Researcher: The target is a TPM domain-containing protein from Flavobacteriaceae.

Target sequence: MKTDKIILGFLLLFLVSLENFSQNDSIKKQIIEIINFKNKNFPFPIGYVNDYEQIFTKEQNEKLEKLISDYEKSTTNEIAIVTISSIEPYDNINDFATDLSNDWGVGKSKKDNGLVIIISKNLRLIRISTGNNTEKILTDEICKKIIDNTMIPEFRKGEFYTGIKKGLNKLISKWK

Starting nanobody, numbered sequentially along the chain: EVQLVESGGGLVQAGGSLRLSCVASGINLQFAEIAWYRQPPGNERDWVATIFSDDIEYADSVKGRFTVSRDNAKNTLYLQMNSLEPEDTATYYCWDDSNEIWGQGTLVTVSS

The predicted pose of the binder on its target:
Amino acid sequence: MKTDKIILGFLLLFLVSLENFSQNDSIKKQIIEIINFKNKNFPFPIGYVNDYEQIFTKEQNEKLEKLISDYEKSTTNEIAIVTISSIEPYDNINDFATDLSNDWGVGKSKKDNGLVIIISKNLRLIRISTGNNTEKILTDEICKKIIDNTMIPEFRKGEFYTGIKKGLNKLISKWK
Amino acid sequence: EVQLVESGGGLVQAGGSLRLSCVASGINLQFAEIAWYRQPPGNERDWVATIFSDDIEYADSVKGRFTVSRDNAKNTLYLQMNSLEPEDTATYYCWDDSNEIWGQGTLVTVSS
Repeated sequence: MKTDKIILGFLLLFLVSLENFSQNDSIKKQIIEIINFKNKNFPFPIGYVNDYEQIFTKEQNEKLEKLISDYEKSTTNEIAIVTISSIEPYDNINDFATDLSNDWGVGKSKKDNGLVIIISKNLRLIRISTGNNTEKILTDEICKKIIDNTMIPEFRKGEFYTGIKKGLNKLISKWK
Repeated sequence: EVQLVESGGGLVQAGGSLRLSCVASGINLQFAEIAWYRQPPGNERDWVATIFSDDIEYADSVKGRFTVSRDNAKNTLYLQMNSLEPEDTATYYCWDDSNEIWGQGTLVTVSS
């Protein structure tokens, strides 16, 4: 629902502000629990990079956050990255990614210019979910080629940060 | 269209310094993966350095002597080359990985 997308986008910005201005972990924990209850089985977004599998170092996470934030400021295009160990109760990553992207409301509501990269190292799964206007530019065929030819080869070597960086570079280059 | 234009090459004595520039148009270097390569006379192109966002990587042969930087306002990539050696003599190119575009190159000659 459109209202839920706006609320989720505001809550994402609110949580980033809490991490920058507040060190009260008890309040942050309470807010996270309320949002998780509303979102059912989806984790709460904690930033542009949501590394629940802890695949990235702190430095790598900060560099990805900066790249994605700067890209949004320059273009308005919104990118989120999610690493997660389980997609239960879903039995396929495509449905999970679609519902997560809708639940999180990635992209400007009137531009539909969102993109979510979902990775499970544990399940050996990857999906790119695009907003309606994003998919007109970054088509399923383009995203599949980038996954298969750019990202997966690095992931097979254990180079997840490198794979994500190269994938982002290709996506951004084609996002015209 | 994407264009990369290198400049700043020239003749320099061993131990000297040069700064090369790569001016880009048609892409925003802030969000691009760009590399410096060099081609010694009669040889193939060798990788020198790569920058993407805030990540910079260098070939072992130039670490500590060469520094890459980027000026986003000018959409320009720099290669600062210090402690130059005759073996650094080459035509230097910048390369845009995503569009697979080379610049025209700039010649650096290091004399002993």

Modeller: All structures and outcomes here come from computed predictions, not from measured affinities.

Researcher: How does N28T in the binder's CDR1 affect the favourability of binding?

Modeller: It is predicted to be about unchanged. N28 only grazes the target's S74, and threonine makes no lasting contact, so little seems to be at stake. The starting design remains the running best.

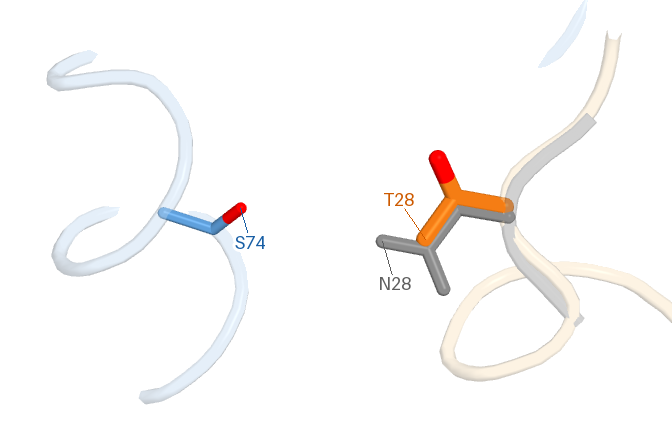
N28T beside the target's S74, with the old side chain gray, the new one orange and target residues blue. Each close-up shows one of several predicted models, with close polar atoms joined by dashes; a bond that most other predictions lack is treated as absent in the text.

Researcher: I'm tempted to drop F31Y+D54R from the panel. Would that mean missing a better binder?

Modeller: No, predicted binding declines sharply, and the mutant has no reliable pose. F31 in CDR1 lies against the target's helical residues L67, D70, Y71, S74 and I172, while D54 in CDR2 forms a salt bridge with its K66. Tyrosine adds a hydroxyl that may not fit, and arginine puts a positive charge near a lysine. Either could be responsible.

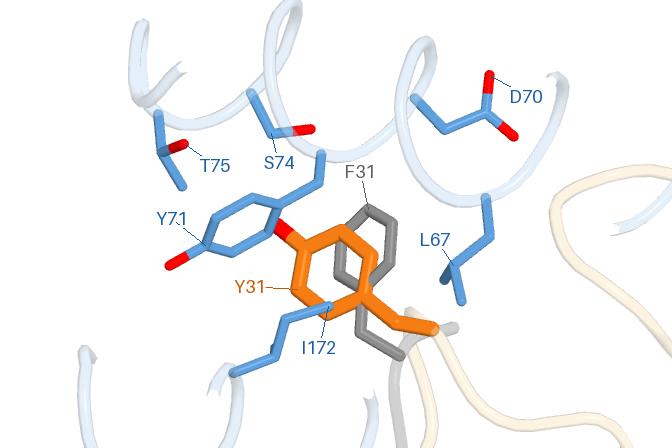
F31Y among the target's L67, D70, Y71, S74, T75 and I172.

Researcher: Does N28V do anything to binding at all?

Modeller: Yes, it is predicted to weaken it. Like threonine, valine loses the faint touch on the target's S74, so the contacts don't explain the difference. This CDR1 position may simply prefer a polar side chain.

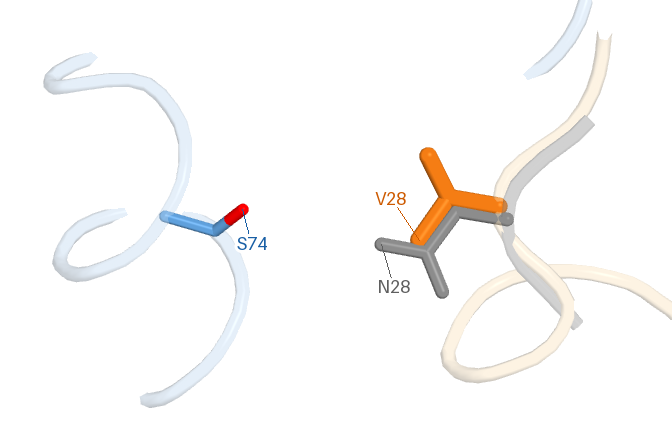
N28V near the target's S74.

Researcher: Weaker or stronger: the binder with S98L in CDR3?

Modeller: Weaker, in the prediction. Serine hydrogen-bonds to the target's N169, whereas leucine rests against its S173. The salt bridge from the binder's D97 to the target's K170 also disappears. A bulky hydrophobic group may sit poorly on this polar stretch of helix.

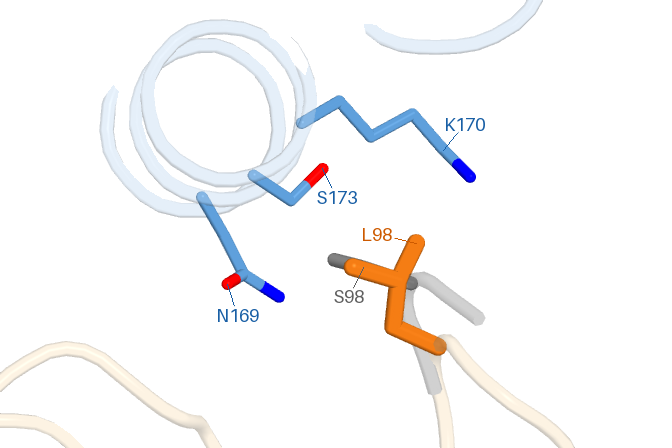
S98L with the target's N169, K170 and S173.

Researcher: Does F52T in CDR2 favour binding or disfavour it?

Modeller: It is predicted to disfavour it heavily. The phenylalanine ring packs against the target's L67, K165 and N169, while threonine scarcely reaches N169. Other binder residues suffer too: E33 loses its backbone hydrogen bond to N169, S53 leaves L67, and D55 loses its salt bridge to K63. I infer that the ring helps seat the surrounding interface.

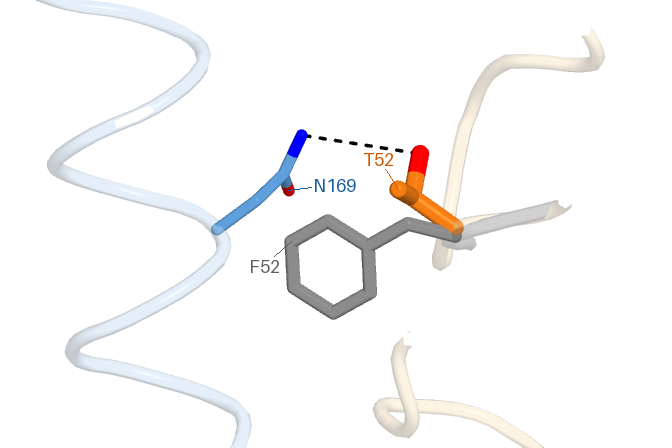
F52T near the target's N169, with the old binder laid onto the new pose.

Researcher: Estimate whether D55E, also in CDR2, improves, impairs or maintains binding.

Modeller: It is predicted to maintain it. Both acids pack against the target's K63, Y161 and K165, form salt bridges with the two lysines and hydrogen-bond to the tyrosine. Flexible lysines can probably accommodate the extra methylene. The starting design is still the running best.

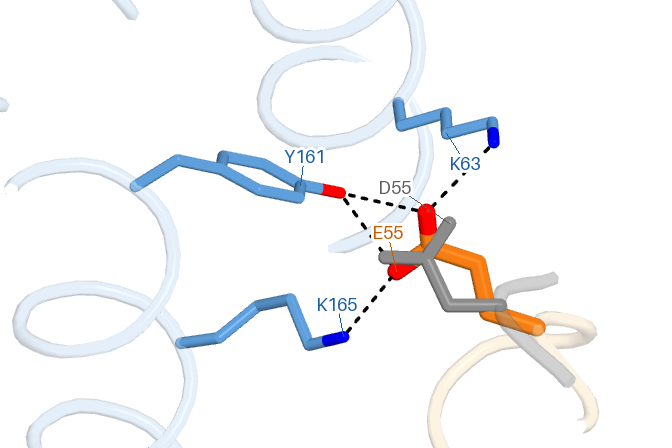
D55E with the target's K63, Y161 and K165.

Researcher: What happens to the favourability of binding with A32S in CDR1?

Modeller: The predicted favourability goes up, making this the running best. Alanine and serine both just brush the target's N169, and the visible changes are in CDR3. The binder's S98 switches its hydrogen bond from N169 to the target's S173, and its D97 loses the bridge to K170. The new hydroxyl may influence how the loops settle, but these contacts don't clearly explain the gain.

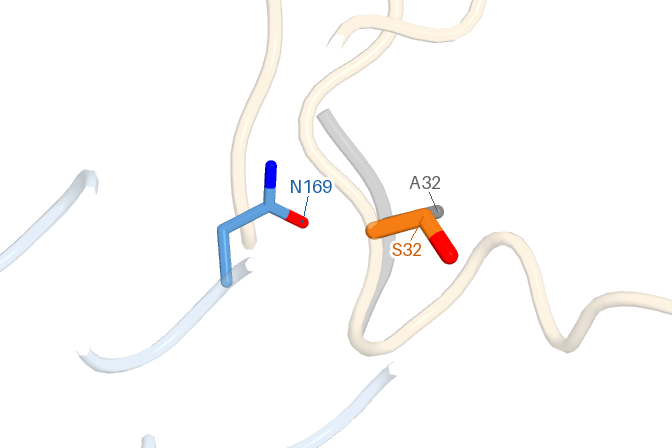
A32S beside the target's N169.

Researcher: Would I miss a better binder by skipping L29V+D54N?

Modeller: Yes, it is predicted to bind better, and both mutations join A32S in the running best. Position 29 in CDR1 has no persistent target contact as leucine or valine. In CDR2, asparagine keeps the aspartate's packing against the target's K66 but gives up the salt bridge. That bridge is evidently dispensable here, though I can't say which mutation brings the gain.

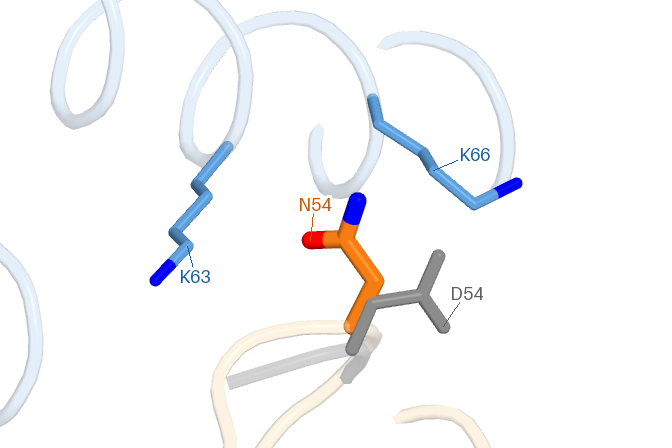
D54N with the target's K63 and K66.

Researcher: Does E33V+E57G make any difference to binding?

Modeller: Yes, predicted binding is much weaker, with no dependable pose. E33 in CDR1 pairs with the target's K166, packs against its N169 and makes a backbone hydrogen bond to that residue. E57 in CDR2 pairs with the target's K165. Removing two acids from a lysine-rich surface plausibly costs a lot, and glycine may loosen the loop, but their shares can't be separated.

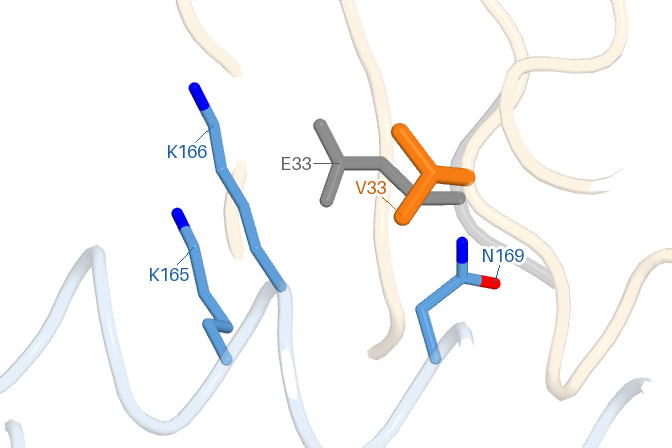
E33V with the target's K165, K166 and N169.

Researcher: Is the binder weaker or stronger with G26R+F52T?

Modeller: Far weaker, by prediction. G26 in CDR1 skims the target's loop residue K176, and arginine finds no stable partner. T52 packs against and hydrogen-bonds to the target's N169, but loses the ring's contacts with L67 and K165. The pose shifts: the binder's E33 leaves K166 and N169 for K170, its F31 gains I172, and its N54 gains K165. F52T was very damaging alone, so it is the likelier cause.

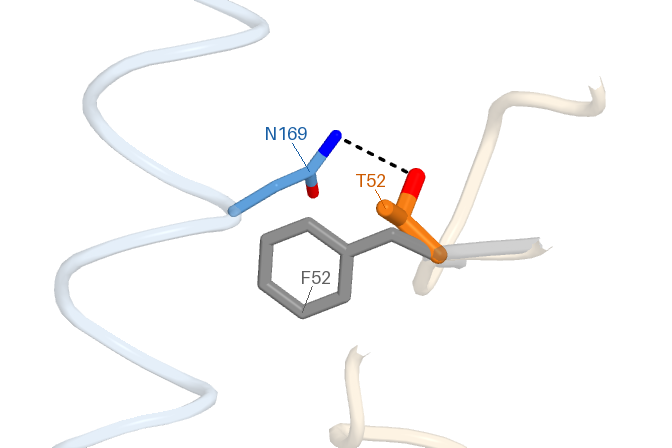
F52T beside the target's N169, with the old binder laid onto the new pose.

Researcher: Is binding favoured or disfavoured by D55Q+S98Q?

Modeller: Strongly disfavoured in the prediction, and no convincing pose emerges. Glutamine at 55 can't keep the salt bridges to the target's K63 and K165. In the running best, S98 sits against the target's N169 and K170, with a backbone hydrogen bond to K170 and another hydrogen bond to S173, so a longer side chain may crowd it. Lost charge, added bulk or both could matter.

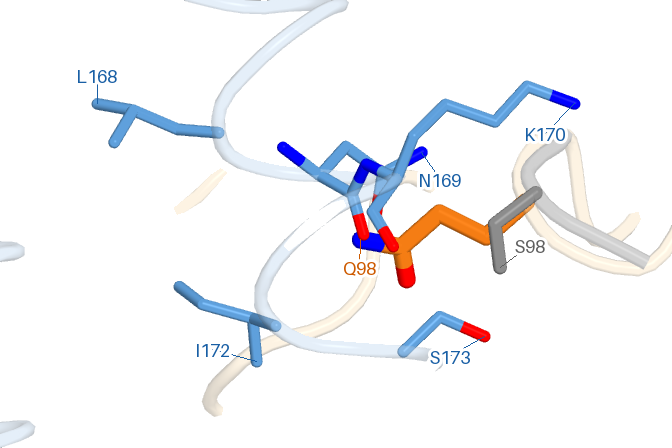
S98Q near the target's N169, K170 and S173, with the mutant laid onto the earlier design's pose.

Researcher: What is your estimate for F31M: improved, impaired or maintained binding?

Modeller: Severely impaired is the prediction, without a trustworthy pose. The binder's F31 now packs against the target's D70, Y71 and S74. Methionine is hydrophobic too, but flexible and without a flat face, which suggests this patch needs the ring's shape as well.

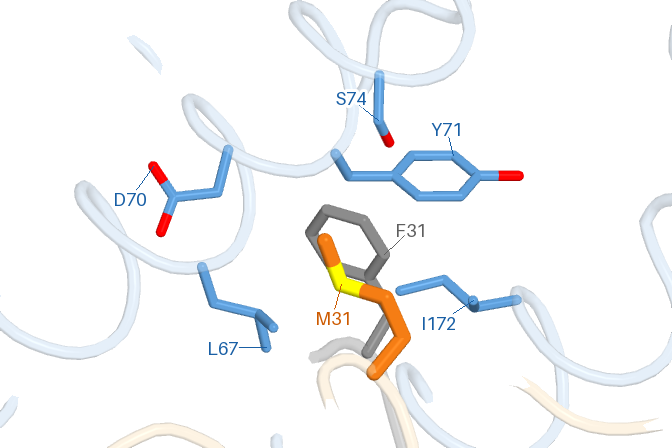
F31M among the target's L67, D70, Y71, S74 and I172.

Researcher: How is the favourability of binding affected by S53Y in CDR2?

Modeller: It is predicted to fall steeply. Serine packs only against the target's L67. Tyrosine reaches K66, L67 and D70, hydrogen-bonding to D70 and the backbone of K66. However, the binder's E33 loses its bridge to K166 and its packing on N169, and its N54 comes off K66. The large ring seems to make its own contacts at the expense of the overall fit.

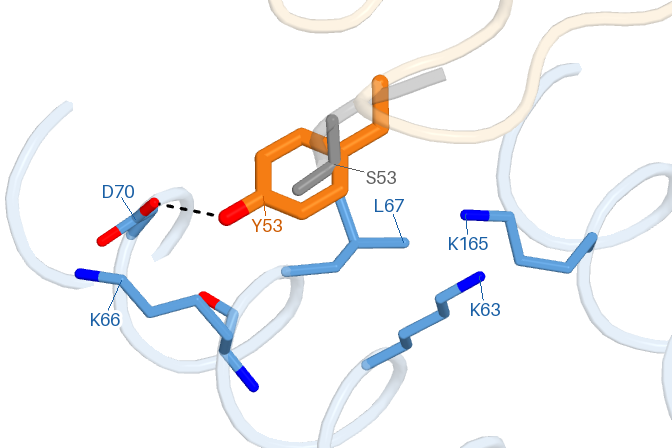
S53Y with the target's K63, K66, L67, D70 and K165.

Researcher: Suppose I leave out the reversion S32A. Do I miss a better binder?

Modeller: No, predicted binding drops a long way. Either residue only grazes the target's N169, and the one contact lost is the packing of the binder's S98 against the target's K170. That hardly explains so large a fall, but serine now comes out ahead of alanine in two backgrounds.

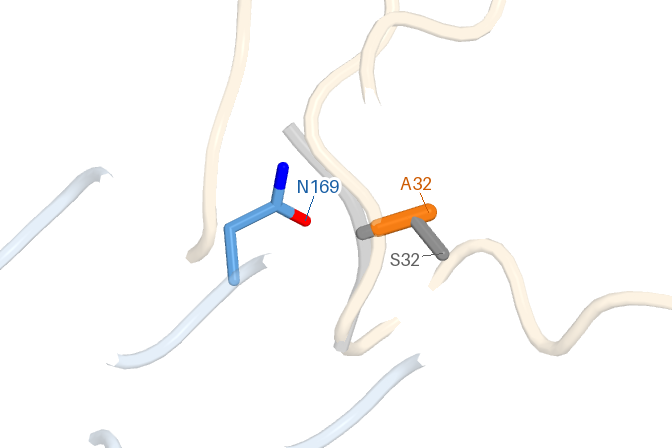
S32A next to the target's N169.

Researcher: Does F52W do anything to binding?

Modeller: Not really, it is predicted to be neutral, so the running best keeps phenylalanine. Tryptophan retains the target's L67, K165 and N169, adds K63 and L64, and hydrogen-bonds to N169. Meanwhile the binder's E33 trades K166 for K165 and loses its N169 contacts. The gains and losses may cancel.

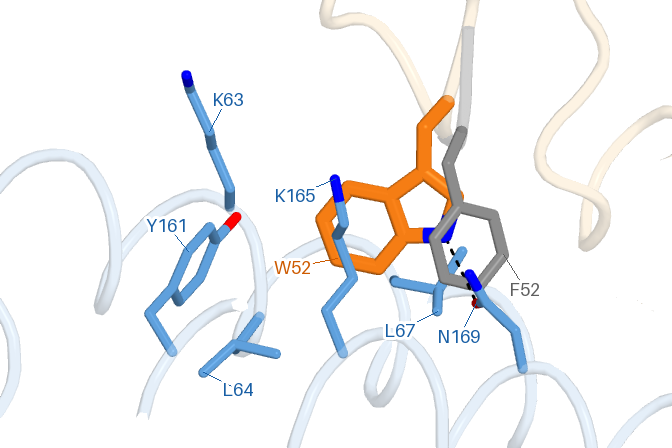
F52W among the target's K63, L64, L67, Y161, K165 and N169.

Researcher: Weaker or stronger with S98A?

Modeller: Stronger, as predicted binding goes, and it becomes the running best. Alanine keeps the packing against the target's N169 and the backbone hydrogen bond to K170, while giving up the packing on K170 and the bond to S173. Given the result with leucine, I infer that small size matters more than a hydroxyl at this CDR3 position.

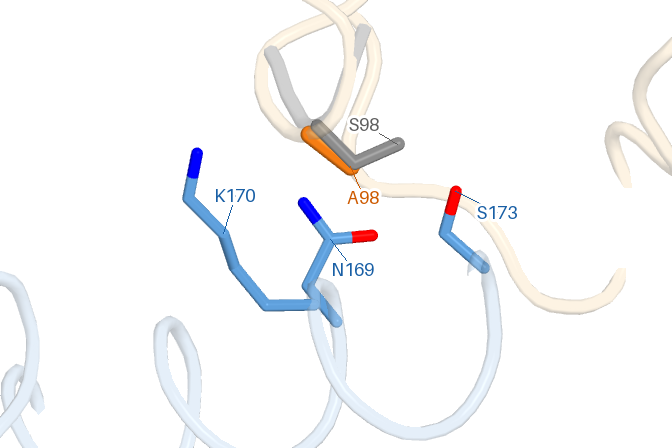
S98A with the target's N169, K170 and S173.

Researcher: Does S32T favour binding or disfavour it?

Modeller: Neither, the prediction suggests, so serine stays. Threonine makes the same glancing contact with the target's N169. Both carry a hydroxyl that alanine lacks, which may be what this CDR1 position needs.

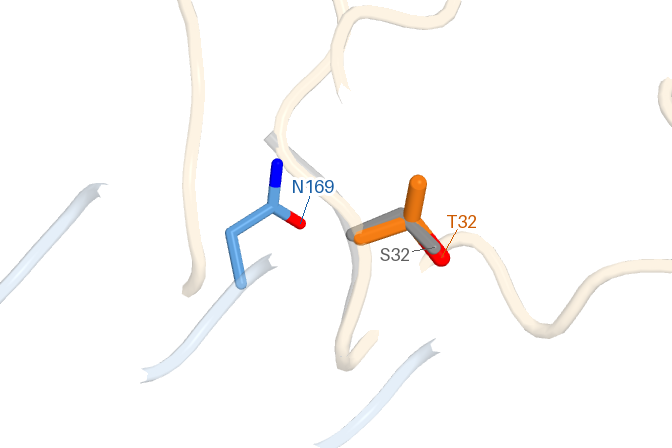
S32T beside the target's N169.

Researcher: Would you expect F52V to improve, impair or maintain binding?

Modeller: It is predicted to impair it greatly, leaving no credible pose. Valine is hydrophobic but probably too short to span the target's L67, K165 and N169 as phenylalanine does. Both small, branched replacements fare badly here, while tryptophan holds level.

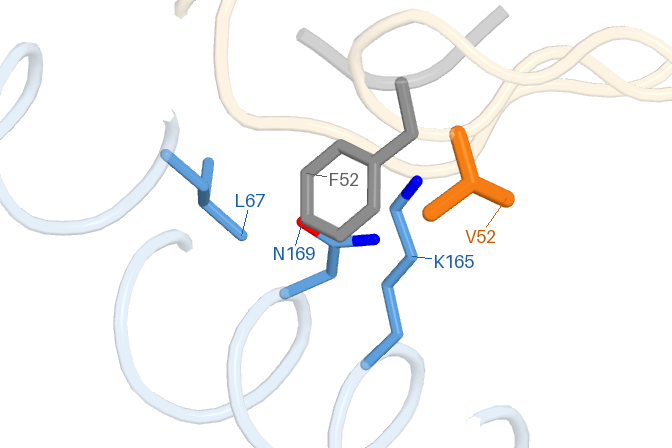
F52V with the target's L67, K165 and N169.

Researcher: Which design is best overall?

Modeller: The one carrying L29V+A32S+D54N+S98A. It has a confidently modelled interface and is predicted to bind far better than the start.

Its sequence is: EVQLVESGGGLVQAGGSLRLSCVASGINVQFSEIAWYRQPPGNERDWVATIFSNDIEYADSVKGRFTVSRDNAKNTLYLQMNSLEPEDTATYYCWDDANEIWGQGTLVTVSS

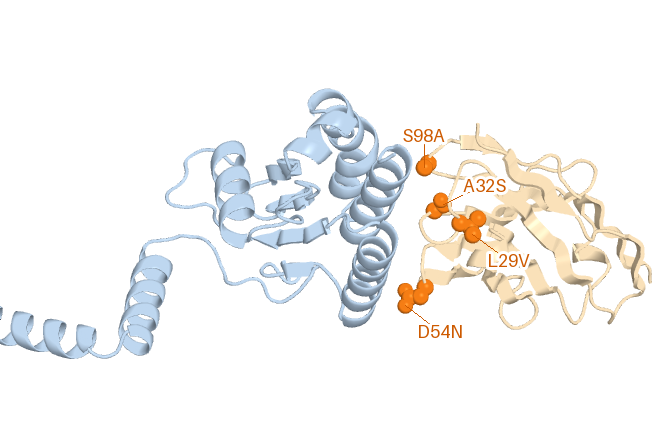
The final complex, with the target pale blue, the binder pale orange and side chains that differ from the start as orange spheres.

Researcher: So what does this target want from a binder?

Modeller: The predictions favour aromatic rings against its helices, with acids to meet its lysines. The binder's F31 covers the target's D70, Y71 and S74, and position 52, as phenylalanine or tryptophan, covers L67, K165 and N169. Aspartate or glutamate at 55 engages K63, Y161 and K165. In the best design, the binder's E33 and D97 pair with K166, its E100 pairs with K170, and its N99 hydrogen-bonds to S173.

Nearby, the predictions favour small side chains on the binder: serine or threonine at 32, serine at 53 and alanine at 98. Neutral asparagine suits 54, at least alongside V29. They disfavour methionine at 31, small residues at 52, bulk at 53 or 98, alanine at 32 and valine at 28. Removing the acids at 33, 55 or 57 also looks risky, though that evidence comes only from double mutants.